# Designing a minibinder against an archaeal glutaredoxin domain

The target is a glutaredoxin domain-containing protein from Candidatus Pacearchaeota, and the sequence used may be just one domain of it.

Target sequence: MKIALYSIPNCIHAEAFKIFLKKNNLPHKEIKINNENIHELRKLSFQDKISILKVTKSHGITIFTGFNEYSLNLNIIEHIKKYNPKIRT

Starting binder, 90 residues: SPKRLVTPENRDEVFNNPEFMSEIEIMAIAAAKMKGEGVSEEEIDRAVREIIRDYFREKGLKLDEKILEEFSKEIFPIGEEKLREYEASQ

Computed backbone of the complex, before any changes:
Amino acid sequence: MKIALYSIPNCIHAEAFKIFLKKNNLPHKEIKINNENIHELRKLSFQDKISILKVTKSHGITIFTGFNEYSLNLNIIEHIKKYNPKIRT
Amino acid sequence: SPKRLVTPENRDEVFNNPEFMSEIEIMAIAAAKMKGEGVSEEEIDRAVREIIRDYFREKGLKLDEKILEEFSKEIFPIGEEKLREYEASQ
Repeated sequence: MKIALYSIPNCIHAEAFKIFLKKNNLPHKEIKINNENIHELRKLSFQDKISILKVTKSHGITIFTGFNEYSLNLNIIEHIKKYNPKIRT
Repeated sequence: SPKRLVTPENRDEVFNNPEFMSEIEIMAIAAAKMKGEGVSEEEIDRAVREIIRDYFREKGLKLDEKILEEFSKEIFPIGEEKLREYEASQ
């Protein structure tokens, strides 16, 4: 499982994503959005105002547009529990 | 249904929910960090309110705007304390 954060400057969603990932000991790649790469954010999420989290698993990619812990827990934490009988923090 | 609406009268049932309190803690820490970086409280407050509304919408609940107002008043005091704890735990 690979996690990439596409962070917009001064965005509370990006900060919330980072806090969630760090609290759960989940490493991630941060792609800081600027004028040169904002087209990547638009392609992934069809908007350019909210930071996104891209979660890549062996069976597909999920895009989270904005922070929602409930949705992240279902996609990330429950996935780790299901495919890793021994959870390490 | 009145029981699906979060109101001043049933707010304690919601606040005693550990999943909700985790969402609030993360948002409060994020808000405190952004305030310390010079982002205006008005801009942060607008964003926090949107996240709280989205949290309840995903759970199929409606939120009384008076409760949302109470959350926004408490977010910065909570966030400053939690940010210190978060940074100390890193």

The site on the target includes a helical face running from Ile12 to Lys23, loop residues Asn10 and Cys11 just before it, and a second stretch from Phe67 to Asn73. The binder lays its helix 2 across this surface, flanked by helices 3 and 4. Every structure and outcome here is computed, and none is measured.

Each variant is built on the current lead, the best design so far, and compared with it.

## Helix 2 and its neighbors

The first variant is Ala30Asn/Glu58Gln. Binder Ala30 sits against target Ile12, Glu15 and Ala16, while Glu58, in helix 3, grazes target Asn68 and Ser71. The calculation strongly disfavors the pair and finds no reliable placement for the binder. Asparagine may be too large and polar for the alanine's space, although neither swap is tested alone.

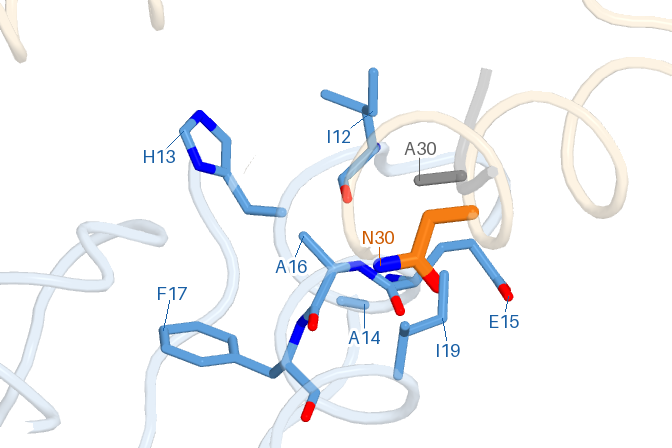
Ala30Asn laid onto the earlier pose near target Ile12, Glu15 and Ala16, with the old side chain gray, the new one orange and target residues blue. In every panel, a dashed line is a polar contact in that particular model; the text counts only contacts that most of the models share.

Next comes Ser22Gly/Asp54Glu/Tyr55Met/Tyr86His. Binder Ser22 hydrogen-bonds to target Glu69, Asp54 and Tyr55 brush target Asn68, and Tyr86, in helix 4, rests on target Ile19 and Lys23. The modelled interaction gets weaker. Gly22 cannot make the serine's bond, positions 54 and 55 lose steady contact, and His86 shifts to target Lys22. Any of these changes could contribute.

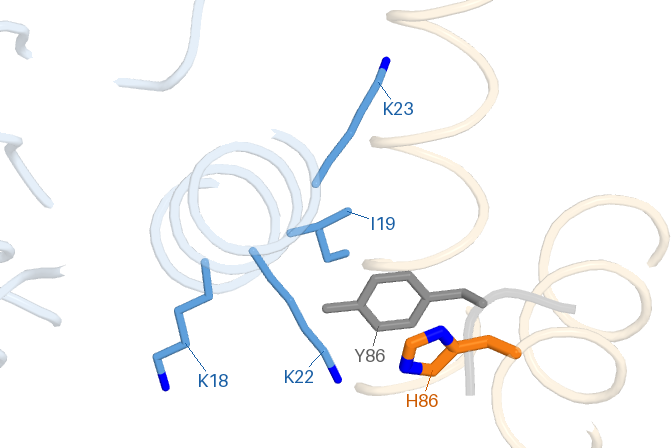
Tyr86His beside target Ile19, Lys22 and Lys23.

Glu23Tyr/Glu25Lys/Met34His/Lys59Leu alters several edges of the interface. Binder Glu23 lies on target Phe67 and makes backbone-mediated hydrogen bonds with target Glu69, despite their like charges. Glu25 forms a salt bridge with target Lys23, Met34 covers target Asn10, Cys11, Ile12 and Glu15, and Lys59 skims target Tyr70. This is a much poorer predicted binder. Tyr23 still meets Phe67 and Leu59 settles on Tyr70, but Lys25 loses the bridge, and His34 gives up Glu15 while bonding to the Ile12 backbone. A positive charge placed near the target's lysine is one possible cost.

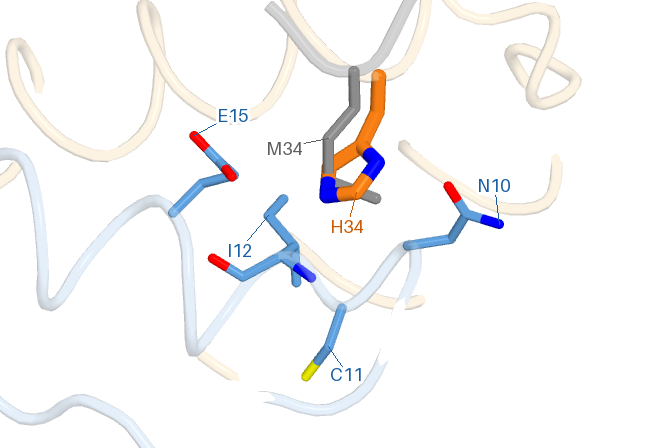
Met34His among target Asn10, Cys11, Ile12 and Glu15.

Glu25Ala/Val39Ile changes the binder's partner for target Lys23 and a loop residue touching target Asn10. The swaps are predicted to be harmless. Ile39 keeps its contact, while Ala25 has no steady one. The salt bridge therefore seems dispensable, as exposed ion pairs often are when water competes for them.

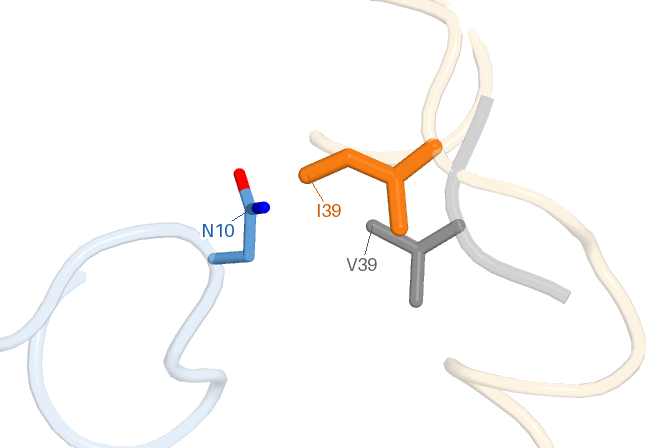
Val39Ile next to target Asn10.

In Met27Tyr/Ala30Tyr/Ala47Leu/Glu58Gln, the first three binder positions all border target Ile12, with Met27 only grazing it, and Glu58 lies near target Asn68. The combination is predicted to be very harmful, and no dependable pose emerges. Added bulk around Ile12 plausibly holds the surfaces apart. However, both variants that enlarge Ala30 also carry Glu58Gln, so the cause remains uncertain.

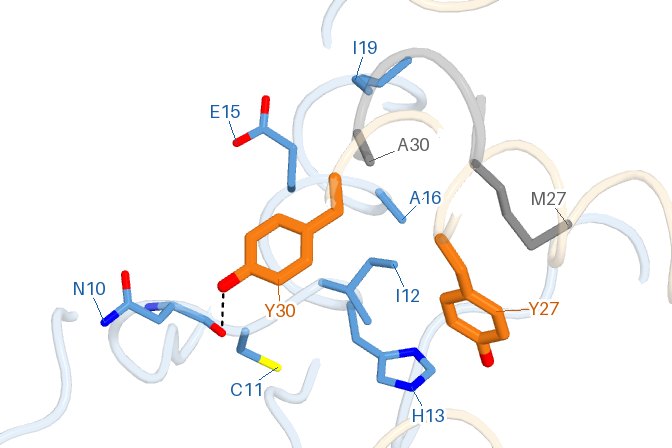
Ala30Tyr and Met27Tyr near target Ile12, Glu15 and Ala16.

Ser22Ala/Ile29Asn/Met34Glu/Ile51Met replaces binder residues that meet target Glu69, Ile19, the Asn10 region and His13, respectively. The modelled interaction gets far weaker, with no trustworthy docked structure. Two hydrophobic side chains become polar, and Glu34 would bring negative charge toward target Glu15, either of which might be costly.

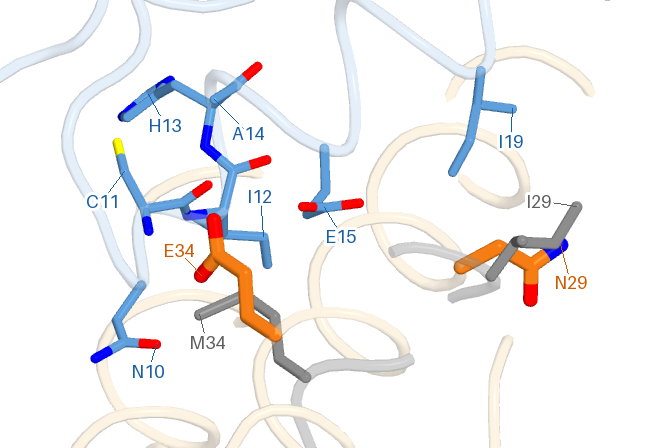
Met34Glu and Ile29Asn laid onto the earlier pose near target Ile12, Glu15 and Ile19.

## The middle of helix 2 and the loop beyond

The starting design is still the current lead for Met34Leu/Glu58Leu. Binder Met34 spans the target's Asn10 to Glu15 corner, and Glu58 lightly touches target Asn68 and Ser71. The calculation favors this variant, and it becomes the current lead. Leu34 covers Asn10, Ile12 and Glu15, while Leu58 rests against Asn68. Leucine may supply a similar hydrophobic surface with less flexibility than methionine, but the credit cannot be divided between the swaps.

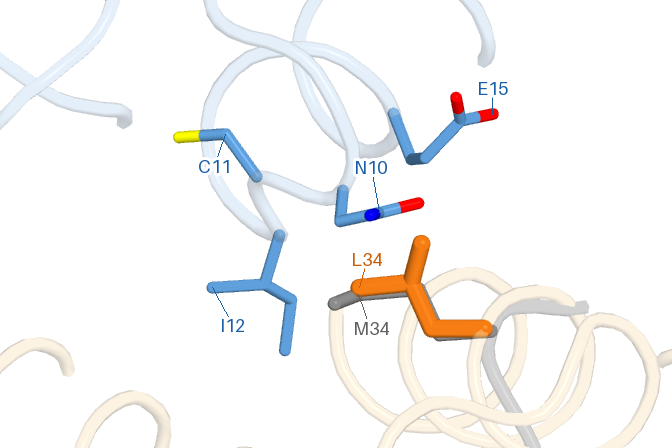
Met34Leu against target Asn10, Cys11, Ile12 and Glu15.

Ile26Leu is a single swap where the binder meets a hydrophobic patch of target Ala16, Ile19, Phe20 and Phe67. It gives a poorer predicted binder. Leu26 leaves Ala16 and reaches toward target Glu69. Since leucine and isoleucine are isomers, shape is the likely explanation: branching nearer the backbone appears to fit this patch better.

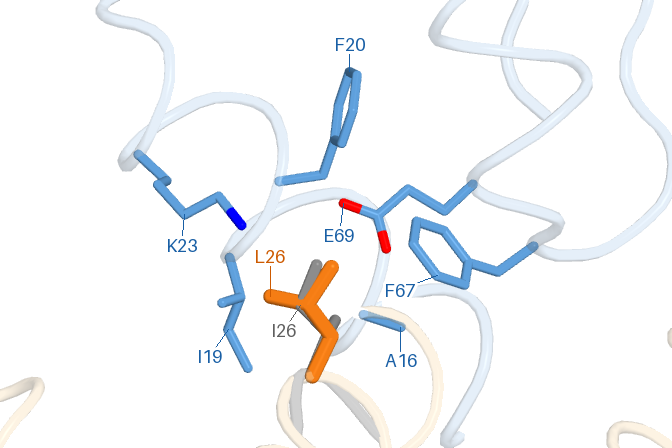
Ile26Leu among target Ala16, Ile19, Phe20, Phe67 and Glu69.

Ile26Val/Ile29Leu changes that same binder position and its neighbor on target Ile19. The pair is disfavored by the calculation. Leu29 keeps its contact, but Val26 no longer reaches target Phe20. Valine has isoleucine's branch without its length, which may leave the patch underfilled.

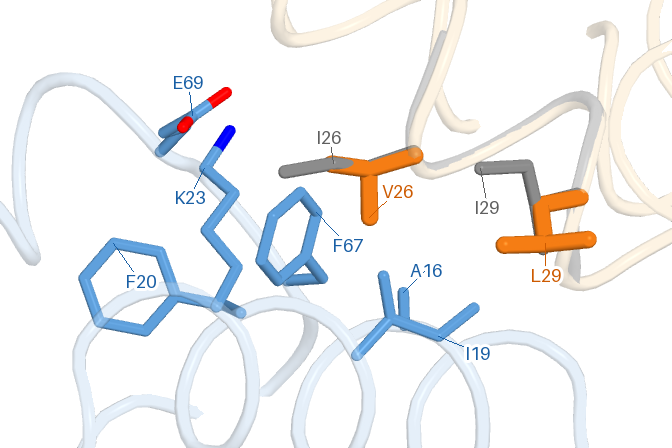
Ile26Val and Ile29Leu near target Ala16, Ile19, Phe20 and Phe67.

Val39Asn puts a polar group in the binder loop that touches target Asn10. The modelled interaction stays about the same. Asn39 keeps the contact, as isoleucine did, suggesting that this edge position tolerates varied chemistry.

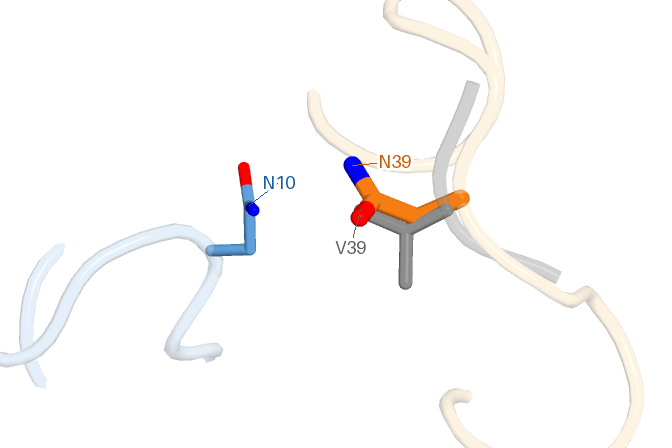
Val39Asn next to target Asn10.

## The face toward Phe67 and Tyr70

Glu23Asp shortens the binder side chain that lies on target Phe67 and hydrogen-bonds with target Glu69. The swap is predicted to be harmless, and the current lead stands. Asp23 only grazes Glu69. Losing the bonds may be offset by withdrawing a negative charge from the target's glutamate.

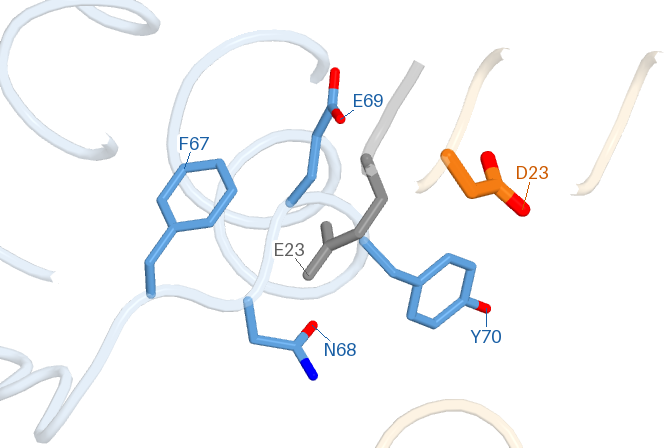
Glu23Asp near target Phe67, Asn68 and Glu69.

In Glu19Asp/Ile26His, binder Glu19 starts against target Tyr70, and Ile26 on the hydrophobic patch. Predicted binding gets much weaker. Asp19 has no steady partner, and His26 retains only target Phe67. A flat, polar ring probably covers the patch poorly, though the shorter residue at 19 may share the blame.

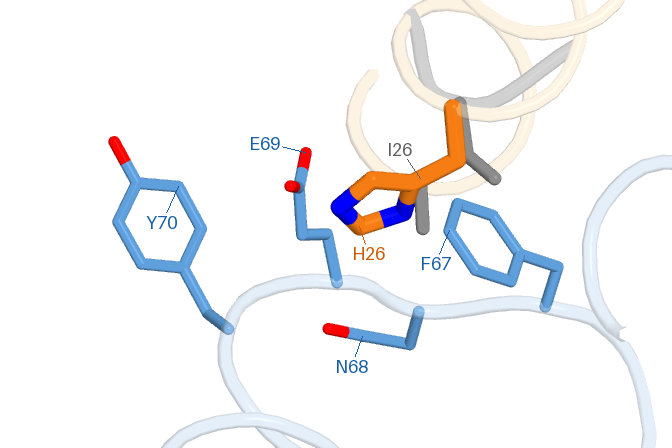
Ile26His near target Phe67 and Glu69, with the old binder laid onto the new pose.

Ile26Leu/Leu34Pro pairs a swap on the patch with one at the binder's contact with target Asn10, Ile12 and Glu15. The calculation disfavors it. Pro34 keeps those contacts, while Leu26 this time holds target Ala16 but misses Phe20. Proline can disrupt helices, yet Ile26Leu alone is already disfavored, so the proline's own cost is unclear.

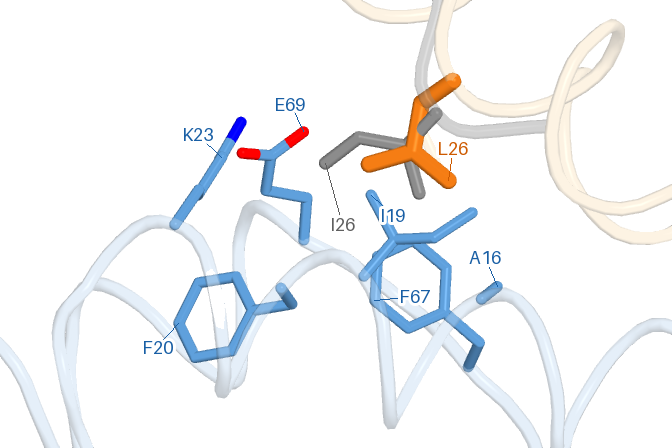
Ile26Leu beside target Ala16, Ile19, Phe20 and Phe67.

Glu23Asp/Ile26Ser/Tyr55Gln/Tyr86Phe changes binder residues at target Glu69, the patch, Asn68 and Ile19, respectively. The result is a far poorer predicted binder. Asp23 bonds to the Glu69 backbone, Gln55 stays peripheral, and Phe86 meets target Ile19 and Lys22. Ser26 keeps Phe67 and bonds to Glu69, but abandons the rest of the patch. With Glu23Asp neutral on its own, that lost hydrophobic cover is the leading suspect.

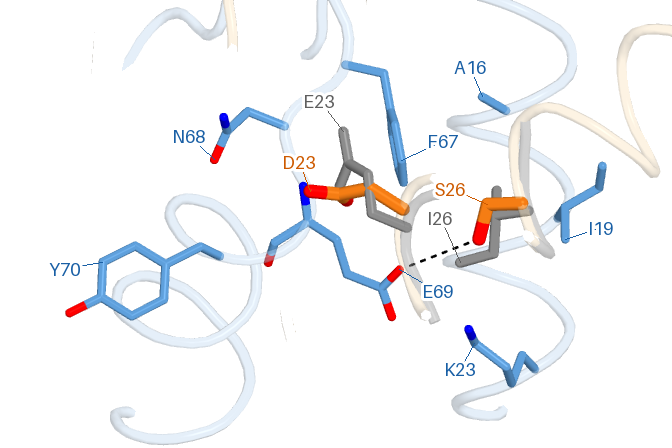
Ile26Ser and Glu23Asp near target Ile19, Phe67 and Glu69.

Glu23His replaces the binder's acid beside target Phe67 and Glu69 with an imidazole ring. The modelled interaction gets stronger, and this variant becomes the current lead. His23 preserves the hydrogen bonds with Glu69 and the contact with Phe67, and now also rests against target Asn68 and Glu69. Binder Glu19 gains a bond to target Asn73. Histidine seems to remove the charge repulsion while keeping the contacts that aspartate, on its own, gives up.

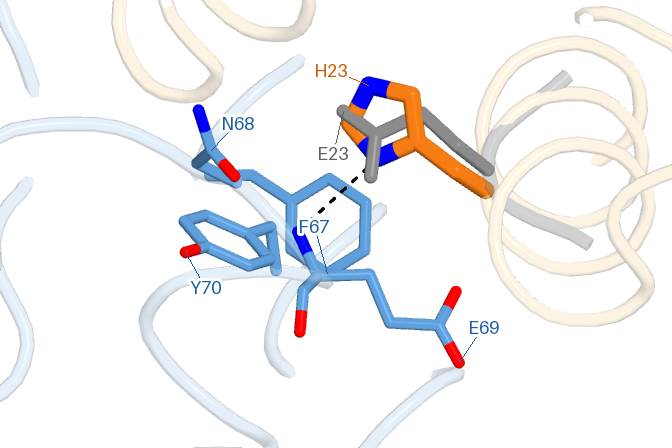
Glu23His against target Phe67, Asn68 and Glu69.

Thr7Ser/Met21His/Leu58Glu/Leu63Ile includes only one binder residue with a steady target contact, Leu58 on Asn68. The set is predicted to be helpful and is carried forward. The restored Glu58 now lies against target Tyr70, while the other three positions remain out of steady contact. Elsewhere, binder Leu34 gains target Cys11 and Ile51 gains target Ile12. These contacts do not clearly explain the gain, which could involve the binder's own fold.

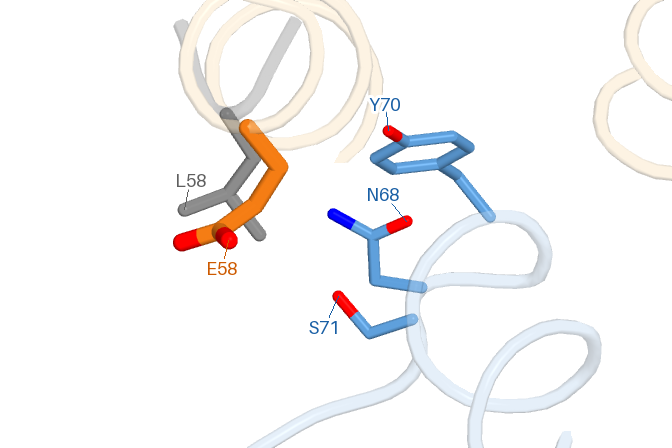
Leu58Glu near target Asn68, Tyr70 and Ser71.

## What the target wants

That last variant is the best overall. It is a far better predicted binder than the start, with a confidently modelled interface. It carries Thr7Ser/Met21His/Glu23His/Met34Leu/Leu63Ile, and position 58 is back to glutamate.

Final binder: SPKRLVSPENRDEVFNNPEFHSHIEIMAIAAAKLKGEGVSEEEIDRAVREIIRDYFREKGLKIDEKILEEFSKEIFPIGEEKLREYEASQ

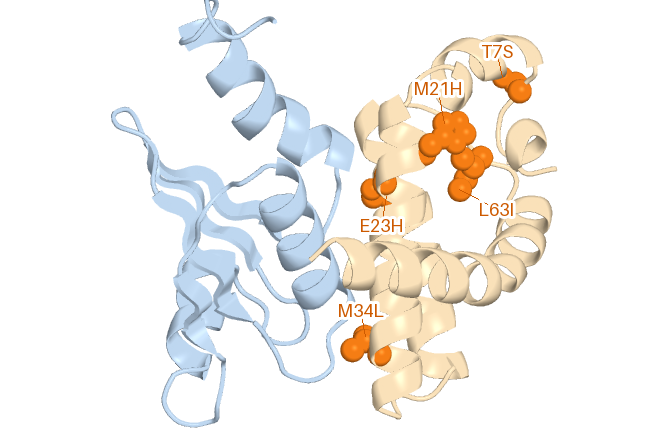
The final complex, with the target pale blue, the binder pale orange and side chains that differ from the start as orange spheres.

The predictions favor an interface carried by binder helix 2. Position 26 prefers isoleucine, the only residue tried that touches target Ala16 and Phe20 together. Position 23 favors histidine over an acid beside target Glu69. With less certainty, the predictions support small Ala30 against target Ala16, hydrophobic Ile29 on target Ile19, and Leu34 by target Ile12. Binder Tyr86 and the helix 3 residues around target Tyr70 complete the rim, while positions 25 and 39 appear tolerant.

The calculations argue against reshaping, shrinking or adding polarity at binder position 26. Evidence from combined swaps also cautions against crowding target Ile12 and against polar or charged replacements at binder positions 29 and 34.